# Exploring a minibinder interface on NIF3

The target was NGG1p interacting factor NIF3 from Acidobacteriota, possibly a single domain of it. Its site combined helical residues, including D106, H109 and A110, with loops bearing R22, Y26, R27, Y181, T183 and F205.

Target sequence: MSTLTAGDVVARIKTNLGFPWRTTTYRDTFKFGGPDTVVKGIATTMFCSYDMIRRAVEQGCNMIIPHEDTYWNDPDKTDMVGGDSTYKLKTDFMRQHDIVVFRMHDHMHAQKPDFVYVGAARALGLESKYETAPQSHHFTLPETTLGELAAGFQKKLGDRALRIVGDPKAKVSRVQLGVGYATPTINSPDVDVIVSGEQQESDGFLDSPAYVLDATTLGIPKGWIMLGHNISEEQGMLEMAQWIKSFIPEVPVQIVRSEEPFWTPK

Starting 73-residue minibinder: GDEEARKLIKQMRKIIEELKNPKLSRDERRYLLRKLMYLIRIFFNYRSMAKDEDIFWAQVAIEQAYWEHYGKL

The two are predicted to dock like this:
């Protein structure tokens, strides 16, 4: 009987990257459990949240490959959270179910093309024929309004946390795609709409929603569509699951979507 | 492209050197960390398109330095 371990999975990921593994990554390491854990199924996800882990267990997965952090900070340090009851309950559940967590962030983004941008463009209907150059992440679309563009993105993503700055009636065509907390060049005169995952609301410089509001009010047309960090990148986790599945045939490999944490009242 | 990314790397490295000054006040350290994070967020627009992989991995090291200095606040 062939036994697949988490270490075996990680080794195959490393050999299938197409470029050397860099040990200087602080992100792409085991965050819970270890390489000797026997793998029954693999779930890719954005955030390794408790609810996502619970749903992964229900679907027969005990290896989680999240894009983002497990312990609510990017380095995944536990010294500030280890005494917290939420931390204890989450890690008790993971231990009970033989969970192993290996984060895949830096090496995923180092791939060419980056699954996150491919997935985001696909999910938003930003077709390559509209790109100003191959893999530029800049698109010139048929003219529309900011409001119609944003509504279309919301519908395609089912995005309950979408936020927009700018005049909904503004005519727009030139879009710069960003994801996560990447901030497109807001003040570029060649872009009508910037897209990002999340936003800093204060203490920014030129990456503030207030900057875009002022520019719009002063007659410099600009729109900013903020998708939410999780939903802006999660389609890339589907791409990653399909990629892993191509070289891991022994167990199920699938996306198990993390929940968008934000909602708004109706 | 790579030229803009290298300029950002140089700017970010300069801020990291400034953060090594033991005479910085807590407020000065906070300001430098904010400038660094702002440049990191701008850099993310280039990391998927960078042709020189050393640019990408230099940025990963810069993010690690950010967290190390942030943790000293």
């Amino acid at each position: 009987m062939s036994t697949l371990t988490a270490g075996d999975v990680v080794a195959r990921i490393k050999t299938n990257l197409g470029f050397p593994w860099r040990t200087t990554t602080y992100r792409d390491t085991f965050k819970f459990g270890g390489p000797d854990t026997v793998v029954k199924g693999i779930a890719t996800t954005m955030f390794c949240s408790y609810d996502m882990i619970r749903r992964a267990v229900e679907q027969g997965c005990n290896m989680i490959i999240p894009h983002e952090d497990t312990y609510w900070n990017d380095p995944d340090k536990t010294d500030m959270v280890g005494g917290d009851s939420t931390y204890k309950l989450k890690t008790d559940f993971m231990r009970q179910h033989d969970i192993v967590v290996f984060r895949m962030h830096d090496h995923m983004h180092a791939q060419k093309p980056d699954f996150v941008y491919v997935g985001a463009a696909r999910a938003l209907g930003l077709e390559s024929k509209y790109e100003t150059a191959p893999q530029s992440h800049h698109f010139t679309l048929p003219e529309t309004t900011l409001g119609e563009l944003a509504a279309g993105f919301q519908k395609k993503l089912g995005d309950r946390a979408l936020r927009i700055v700018g005049d909904p009636k503004a005519k727009v065509s030139r879009v710069q795609l960003g994801v996560g907390y990447a901030t497109p060049t807001i003040n570029s005169p060649d872009v009508d709409v910037i897209v990002s995952g999340e936003q800093q609301e204060s203490d920014g410089f030129l990456d503030s929603p207030a900057y875009v509001l002022d520019a719009t009010t002063l007659g410099i047309p600009k729109g900013w569509i903020m998708l939410g960090h999780n939903i802006s990148e999660e389609q890339g986790m589907l791409e990653m699951a399909q990629w892993i599945k191509s070289f891991i045939p022994e167990v199920p490999v699938q996306i198990v979507r993390s929940e968008e944490p934000f909602w708004t009242p109706k | 492209g790579d030229e803009e990314a290298r300029k950002l790397i140089k700017q970010m490295r300069k801020i990291i050197e400034e953060l090594k000054n033991p005479k910085l006040s807590r407020d000065e350290r906070r300001y430098l960390l904010r400038k660094l994070m702002y440049l990191i967020r701008i850099f993310f627009n280039y990391r998927s398109m960078a042709k020189d992989e050393d640019i990408f991995w230099a940025q990963v090291a810069i993010e690690q330095a950010y967290w190390e200095h942030y943790g000293k606040l």

The binder met the site mainly through its second and third helices, and each round applied substitutions to the current lead. All structures and outcomes here were predicted by a model, and no binding was measured.

## Round 1: F44→M, W57→M

This pair scored below the starting design. M44 preserved the packing on target Y181 and A182, but M57 touched only target R22, whereas tryptophan had also covered D106 and H107. Losing the broad ring was the likelier cost.

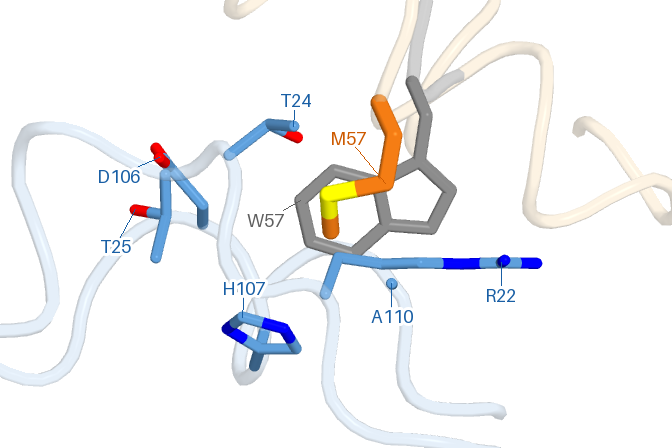
W57→M near target R22, D106 and H107, with the old side chain gray, the new one orange and target residues blue. Dashes in these pictures mark polar contacts in a single prediction; some don't hold up in repeat predictions, and the text doesn't count them.

## Round 2: I42→R, F44→L

Predicted binding improved, and this design became the current lead. L44 packed on target Y181 and A182 as phenylalanine had, suggesting that an aromatic ring was unnecessary there. R42 only grazed target T183 and T185, so the contacts left the gain unexplained.

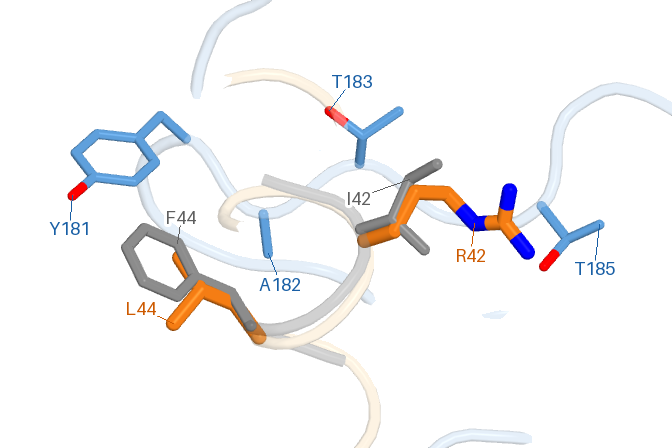
F44→L and I42→R beside target Y181, A182, T183 and T185.

## Round 3: K35→E, E63→L

These substitutions were expected to reduce affinity. E35 still rested on target F205. L63 gave up glutamate's salt bridge with target R27 and its packing on Y26, a plausible source of the decline.

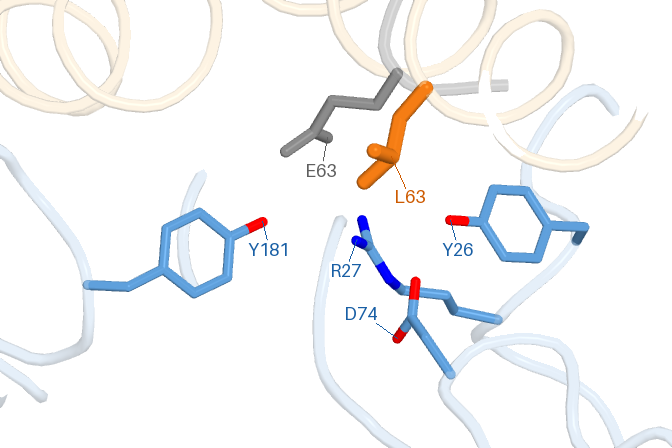
E63→L near target Y26 and R27.

## Round 4: Y38→L, R41→M, N45→Y, W67→L

The combination scored below the current lead. In helix 2, L38 still met target F205, and Y45 traded backbone hydrogen bonds for packing and bonds to target H138 and Q176. M41 lost the hydrogen bonds to target Y181 and T183, and L67 the one to target D74. The added packing apparently could not compensate.

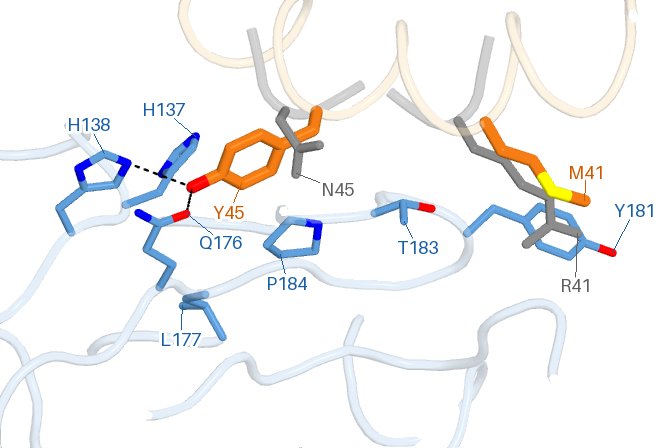
N45→Y and R41→M among target H138, Q176, Y181 and T183.

## Round 5: R47→H, A50→Y, E53→L, D54→K

Predicted binding was sharply reduced. The binder shifted, leaving H47, Y50 and K54 without steady partners. Its hydrogen bonds to target H109 and K112 disappeared, and L53 exchanged a salt bridge with target R22 for packing on F19 and A110. These polar links may have helped hold the binder in place.

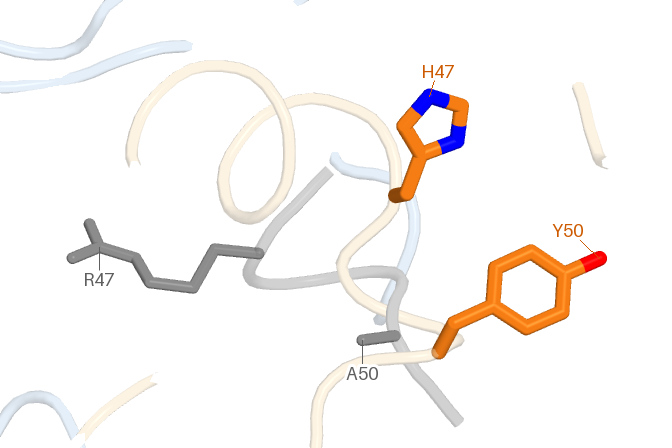
A50→Y and R47→H, with the old binder laid onto the new pose and no target residue close enough to draw.

## Round 6: R13→Q, F56→H

Predicted binding was essentially unchanged, and the current lead stayed. Position 13, in helix 1, had no steady target contact before or after. H56 kept the packing on target H109 and A110 while replacing packing on D106 with a hydrogen bond to its backbone, seemingly an even trade.

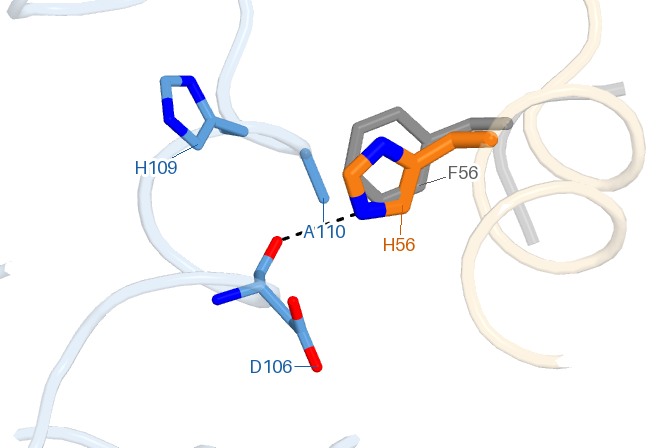
F56→H beside target D106, H109 and A110.

## Round 7: R47→A, F56→Y, V60→I, E63→R

This set was predicted to destabilize the complex substantially. Y56 and I60 maintained their packing around target D106, but A47 lost the hydrogen bond and packing at target H109. R63 formed a salt bridge with target D74 while placing positive charge beside R27. Positions 47 and 63 were therefore the stronger suspects.

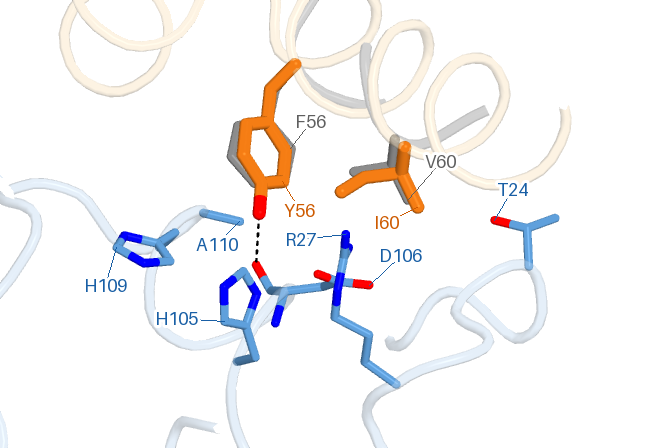
F56→Y and V60→I near target D106, H109 and A110.

## Round 8: R41→L, F56→L, W57→D, W67→M

The design scored far below the current lead. L41 lost the hydrogen bond to target Y181, L56 left target H109, and M67 retained only target Y26. D57 gained a salt bridge with target R22 and a hydrogen bond to T24, but abandoned D106, H107 and A110. The new polar links seemed insufficient to offset such widespread losses.

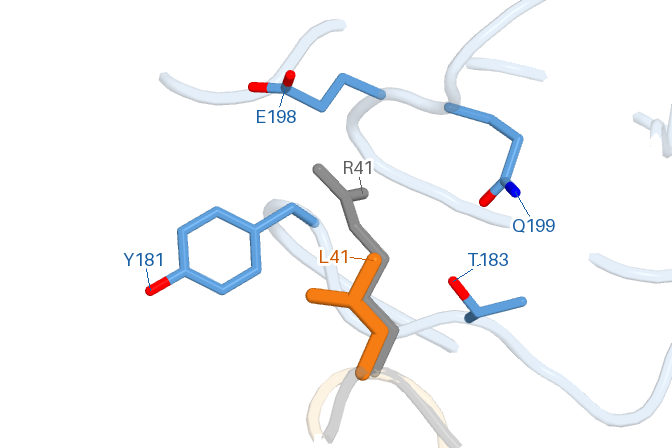
R41→L near target Y181, T183 and E198.

## Round 9: S48→I, W57→H

Affinity was expected to fall with this pair. Serine had fitted against target D114 and Y117 and hydrogen-bonded to H137; the bulkier, nonpolar I48 merely brushed Q135. H57 kept target R22 and bonded to T24, but no longer covered D106, H107 or A110. Either loss could have mattered.

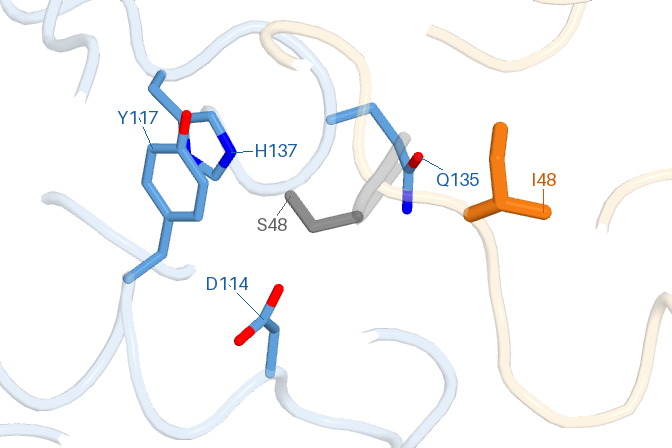
S48→I among target D114, Y117, Q135 and H137.

## Round 10: K35→N, W57→S

Predicted binding was reduced. N35 lost the packing that lysine had made on target F205, and S57 only skimmed target T24. Binder F56 picked up target R22 and H107 while losing H109, as though partly filling the space tryptophan had vacated.

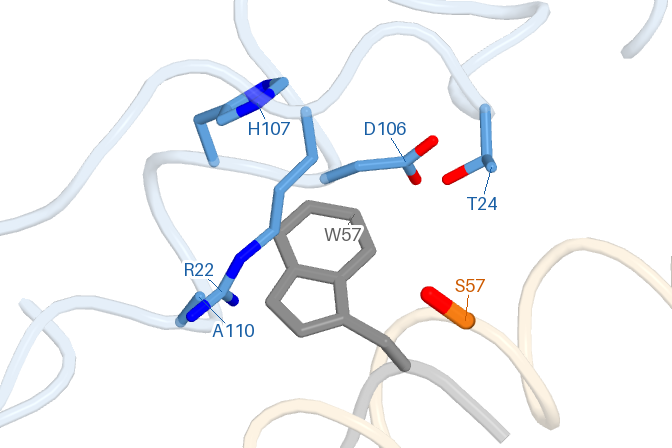
W57→S near target R22, T24, D106 and H107.

## Round 11: R30→S, K35→E, R47→V, E63→R

These changes were predicted to destabilize the complex. Position 30 remained without a steady partner, while E35 lost target F205 and V47 lost target H109. R63 again paired with target D74 at the price of facing R27, which suggested that reversing this charge was a poor exchange.

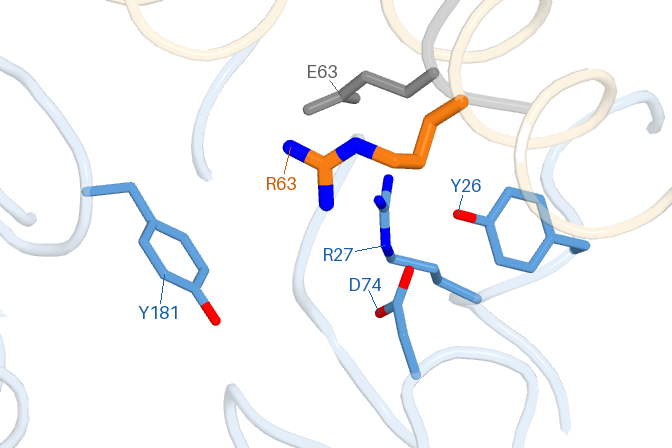
E63→R near target Y26, R27 and D74.

## Round 12: R41→Y, R42→H

The pair scored below the current lead. H42 stayed at the fringe of target T183 and T185, as arginine had. Y41 packed on target Y181 and Q200 but lacked the hydrogen bonds to the Y181 and T183 backbones, pointing to position 41 as the probable cause.

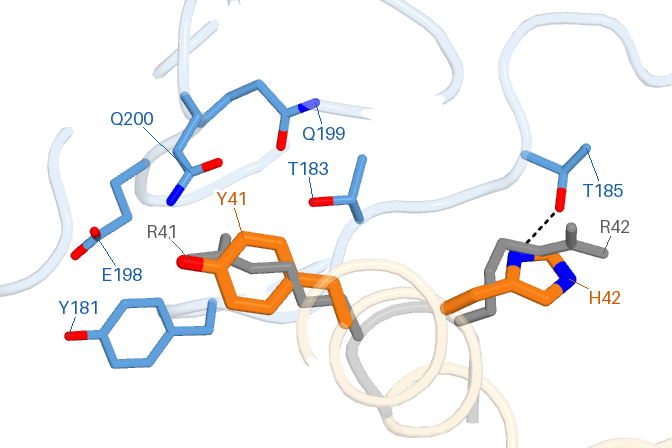
R41→Y and R42→H beside target Y181, T183, T185 and Q200.

## Round 13: I40→F, R47→Y, F56→L, V60→Y

A large loss of affinity was predicted. F40 hardly reached target Y181, and Y47 packed on target H109 without arginine's hydrogen bond. L56 spread toward target F19 and R22, Y60 left D106 for T24 and Y26, and binder E53 and W57 lost their links to target R22. The added bulk may have disturbed the fit of helix 3.

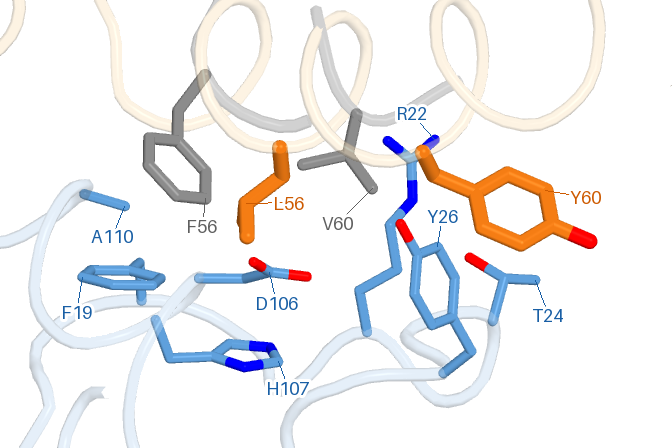
F56→L and V60→Y near target R22, Y26 and D106, with the old binder laid onto the new pose.

## Round 14: R30→Q, R41→Q, F56→Y, E63→K

Predicted binding dropped steeply. Q30 made no steady contact, Q41 preserved the hydrogen bonds to target Y181 and T183, and Y56 retained its packing. K63 reached target D74 and Y181 but set a positive charge next to R27. That repulsion may have contributed, as may the loss of charge at position 41.

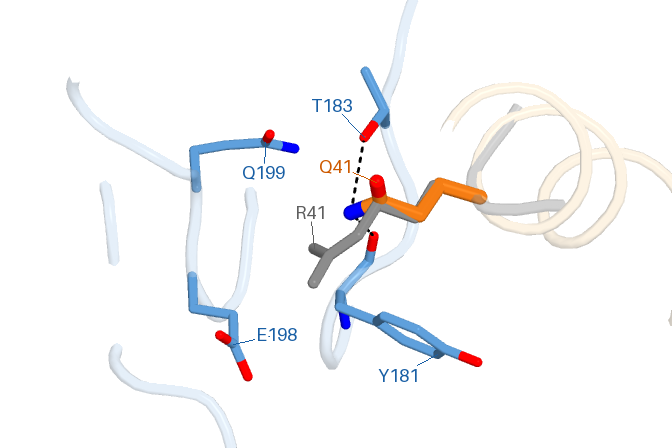
R41→Q near target Y181, T183 and E198.

## Round 15: M49→Q, W67→S

This design scored about level with the current lead, which was retained. Q49 swapped packing on target Q135 for a hydrogen bond to the S136 backbone. S67 kept target P75 but lost Y26 and D74. Either the tryptophan contributed little or the new bond made up for it.

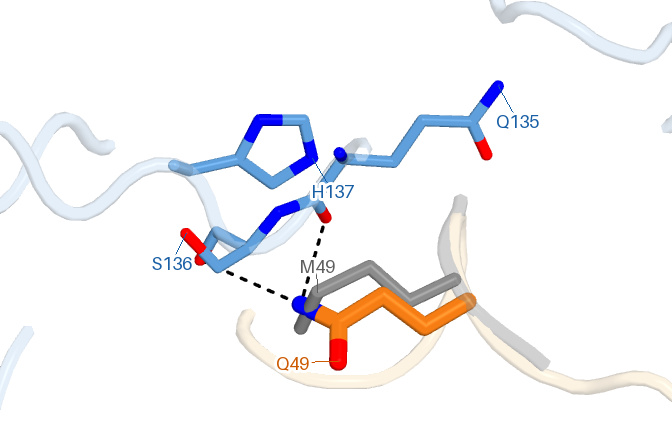
M49→Q beside target Q135, S136 and H137.

## Round 16: R41→F, V60→Y

The two substitutions were expected to reduce affinity markedly. F41 packed on target Y181, but its ring could not hydrogen-bond to that residue's backbone. Y60 moved from target D106 to T25, and binder K35 and S48 lost contacts too, suggesting that the larger shapes unsettled the wider interface.

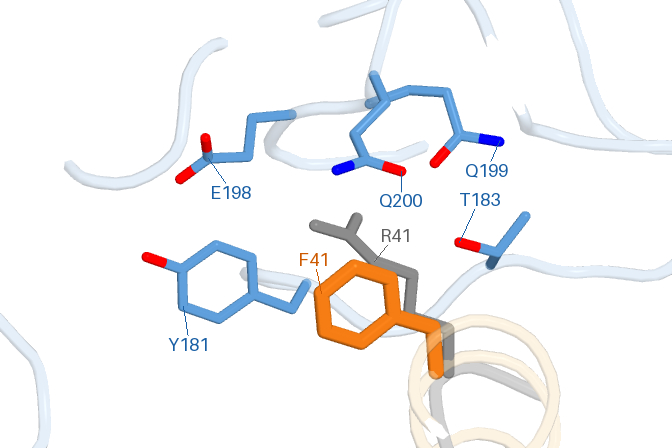
R41→F near target Y181, T183 and E198.

## Round 17: Y38→G, A50→L, F56→H, Q64→E

This combination was predicted to stabilize the complex and became the current lead. G38 gave up packing on target F205, L50 lost a backbone hydrogen bond to target K112, and E64 stayed on target Y26. H56 bonded to the target D106 backbone, and binder N45 gained packing on target P184. Because F56→H had made no clear difference in round 6, these contacts did not readily explain the gain.

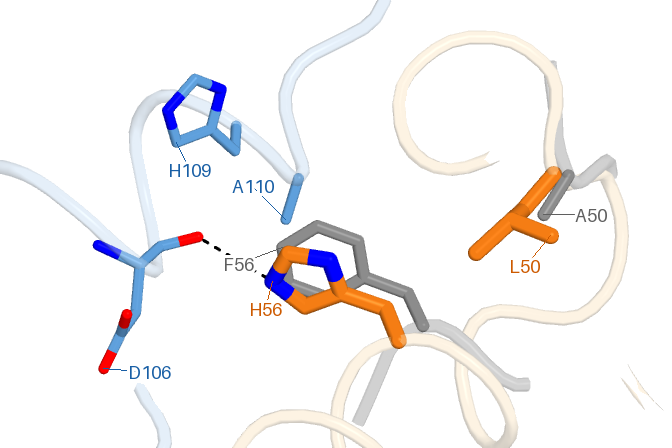
F56→H and A50→L, shown with target D106, H109 and A110.

## The final design

The best design carried I42→R and F44→L from round 2, plus Y38→G, A50→L, F56→H and Q64→E from round 17. It scored far above the start, with a confidently predicted interface.

Final sequence: GDEEARKLIKQMRKIIEELKNPKLSRDERRYLLRKLMGLIRRFLNYRSMLKDEDIHWAQVAIEEAYWEHYGKL

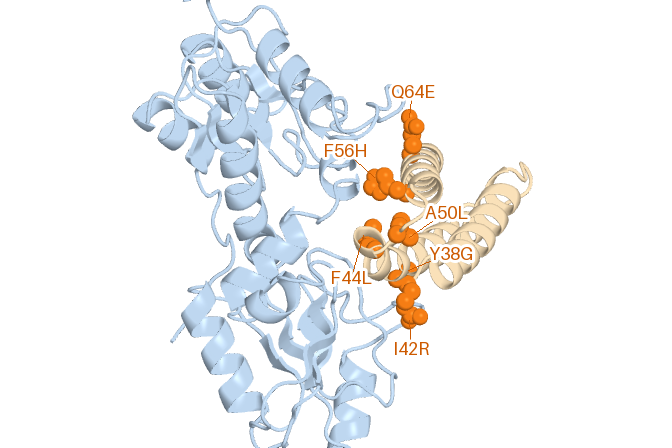
The final complex, with the target pale blue, the binder pale orange and side chains that differ from the start as orange spheres.

## What this target wants

Substitutions always came in groups, so individual preferences remain inferences. On helix 2, the predictions favored arginine at 41, bonding to the target Y181 backbone and, in the final model, pairing with E198. They also favored leucine at 44 against target Y181 and A182, arginine at 47 against target H109, and a small polar serine at 48 beside target H137. Binder K35 and N45 added contacts with target F205 and T183, respectively.

On helix 3, they favored histidine or phenylalanine at 56 against target H109 and A110, a broad tryptophan at 57 across target R22, D106 and H107, and a compact valine at 60. Acidic side chains suited the target's arginines, with binder E53 or D54 meeting R22 and E63 meeting R27. Positions 38, 49 and 67 looked more forgiving.

The predictions argued against replacing binder R41 or R47, shrinking W57, enlarging S48 or V60, and putting a positive or nonpolar side chain at 63.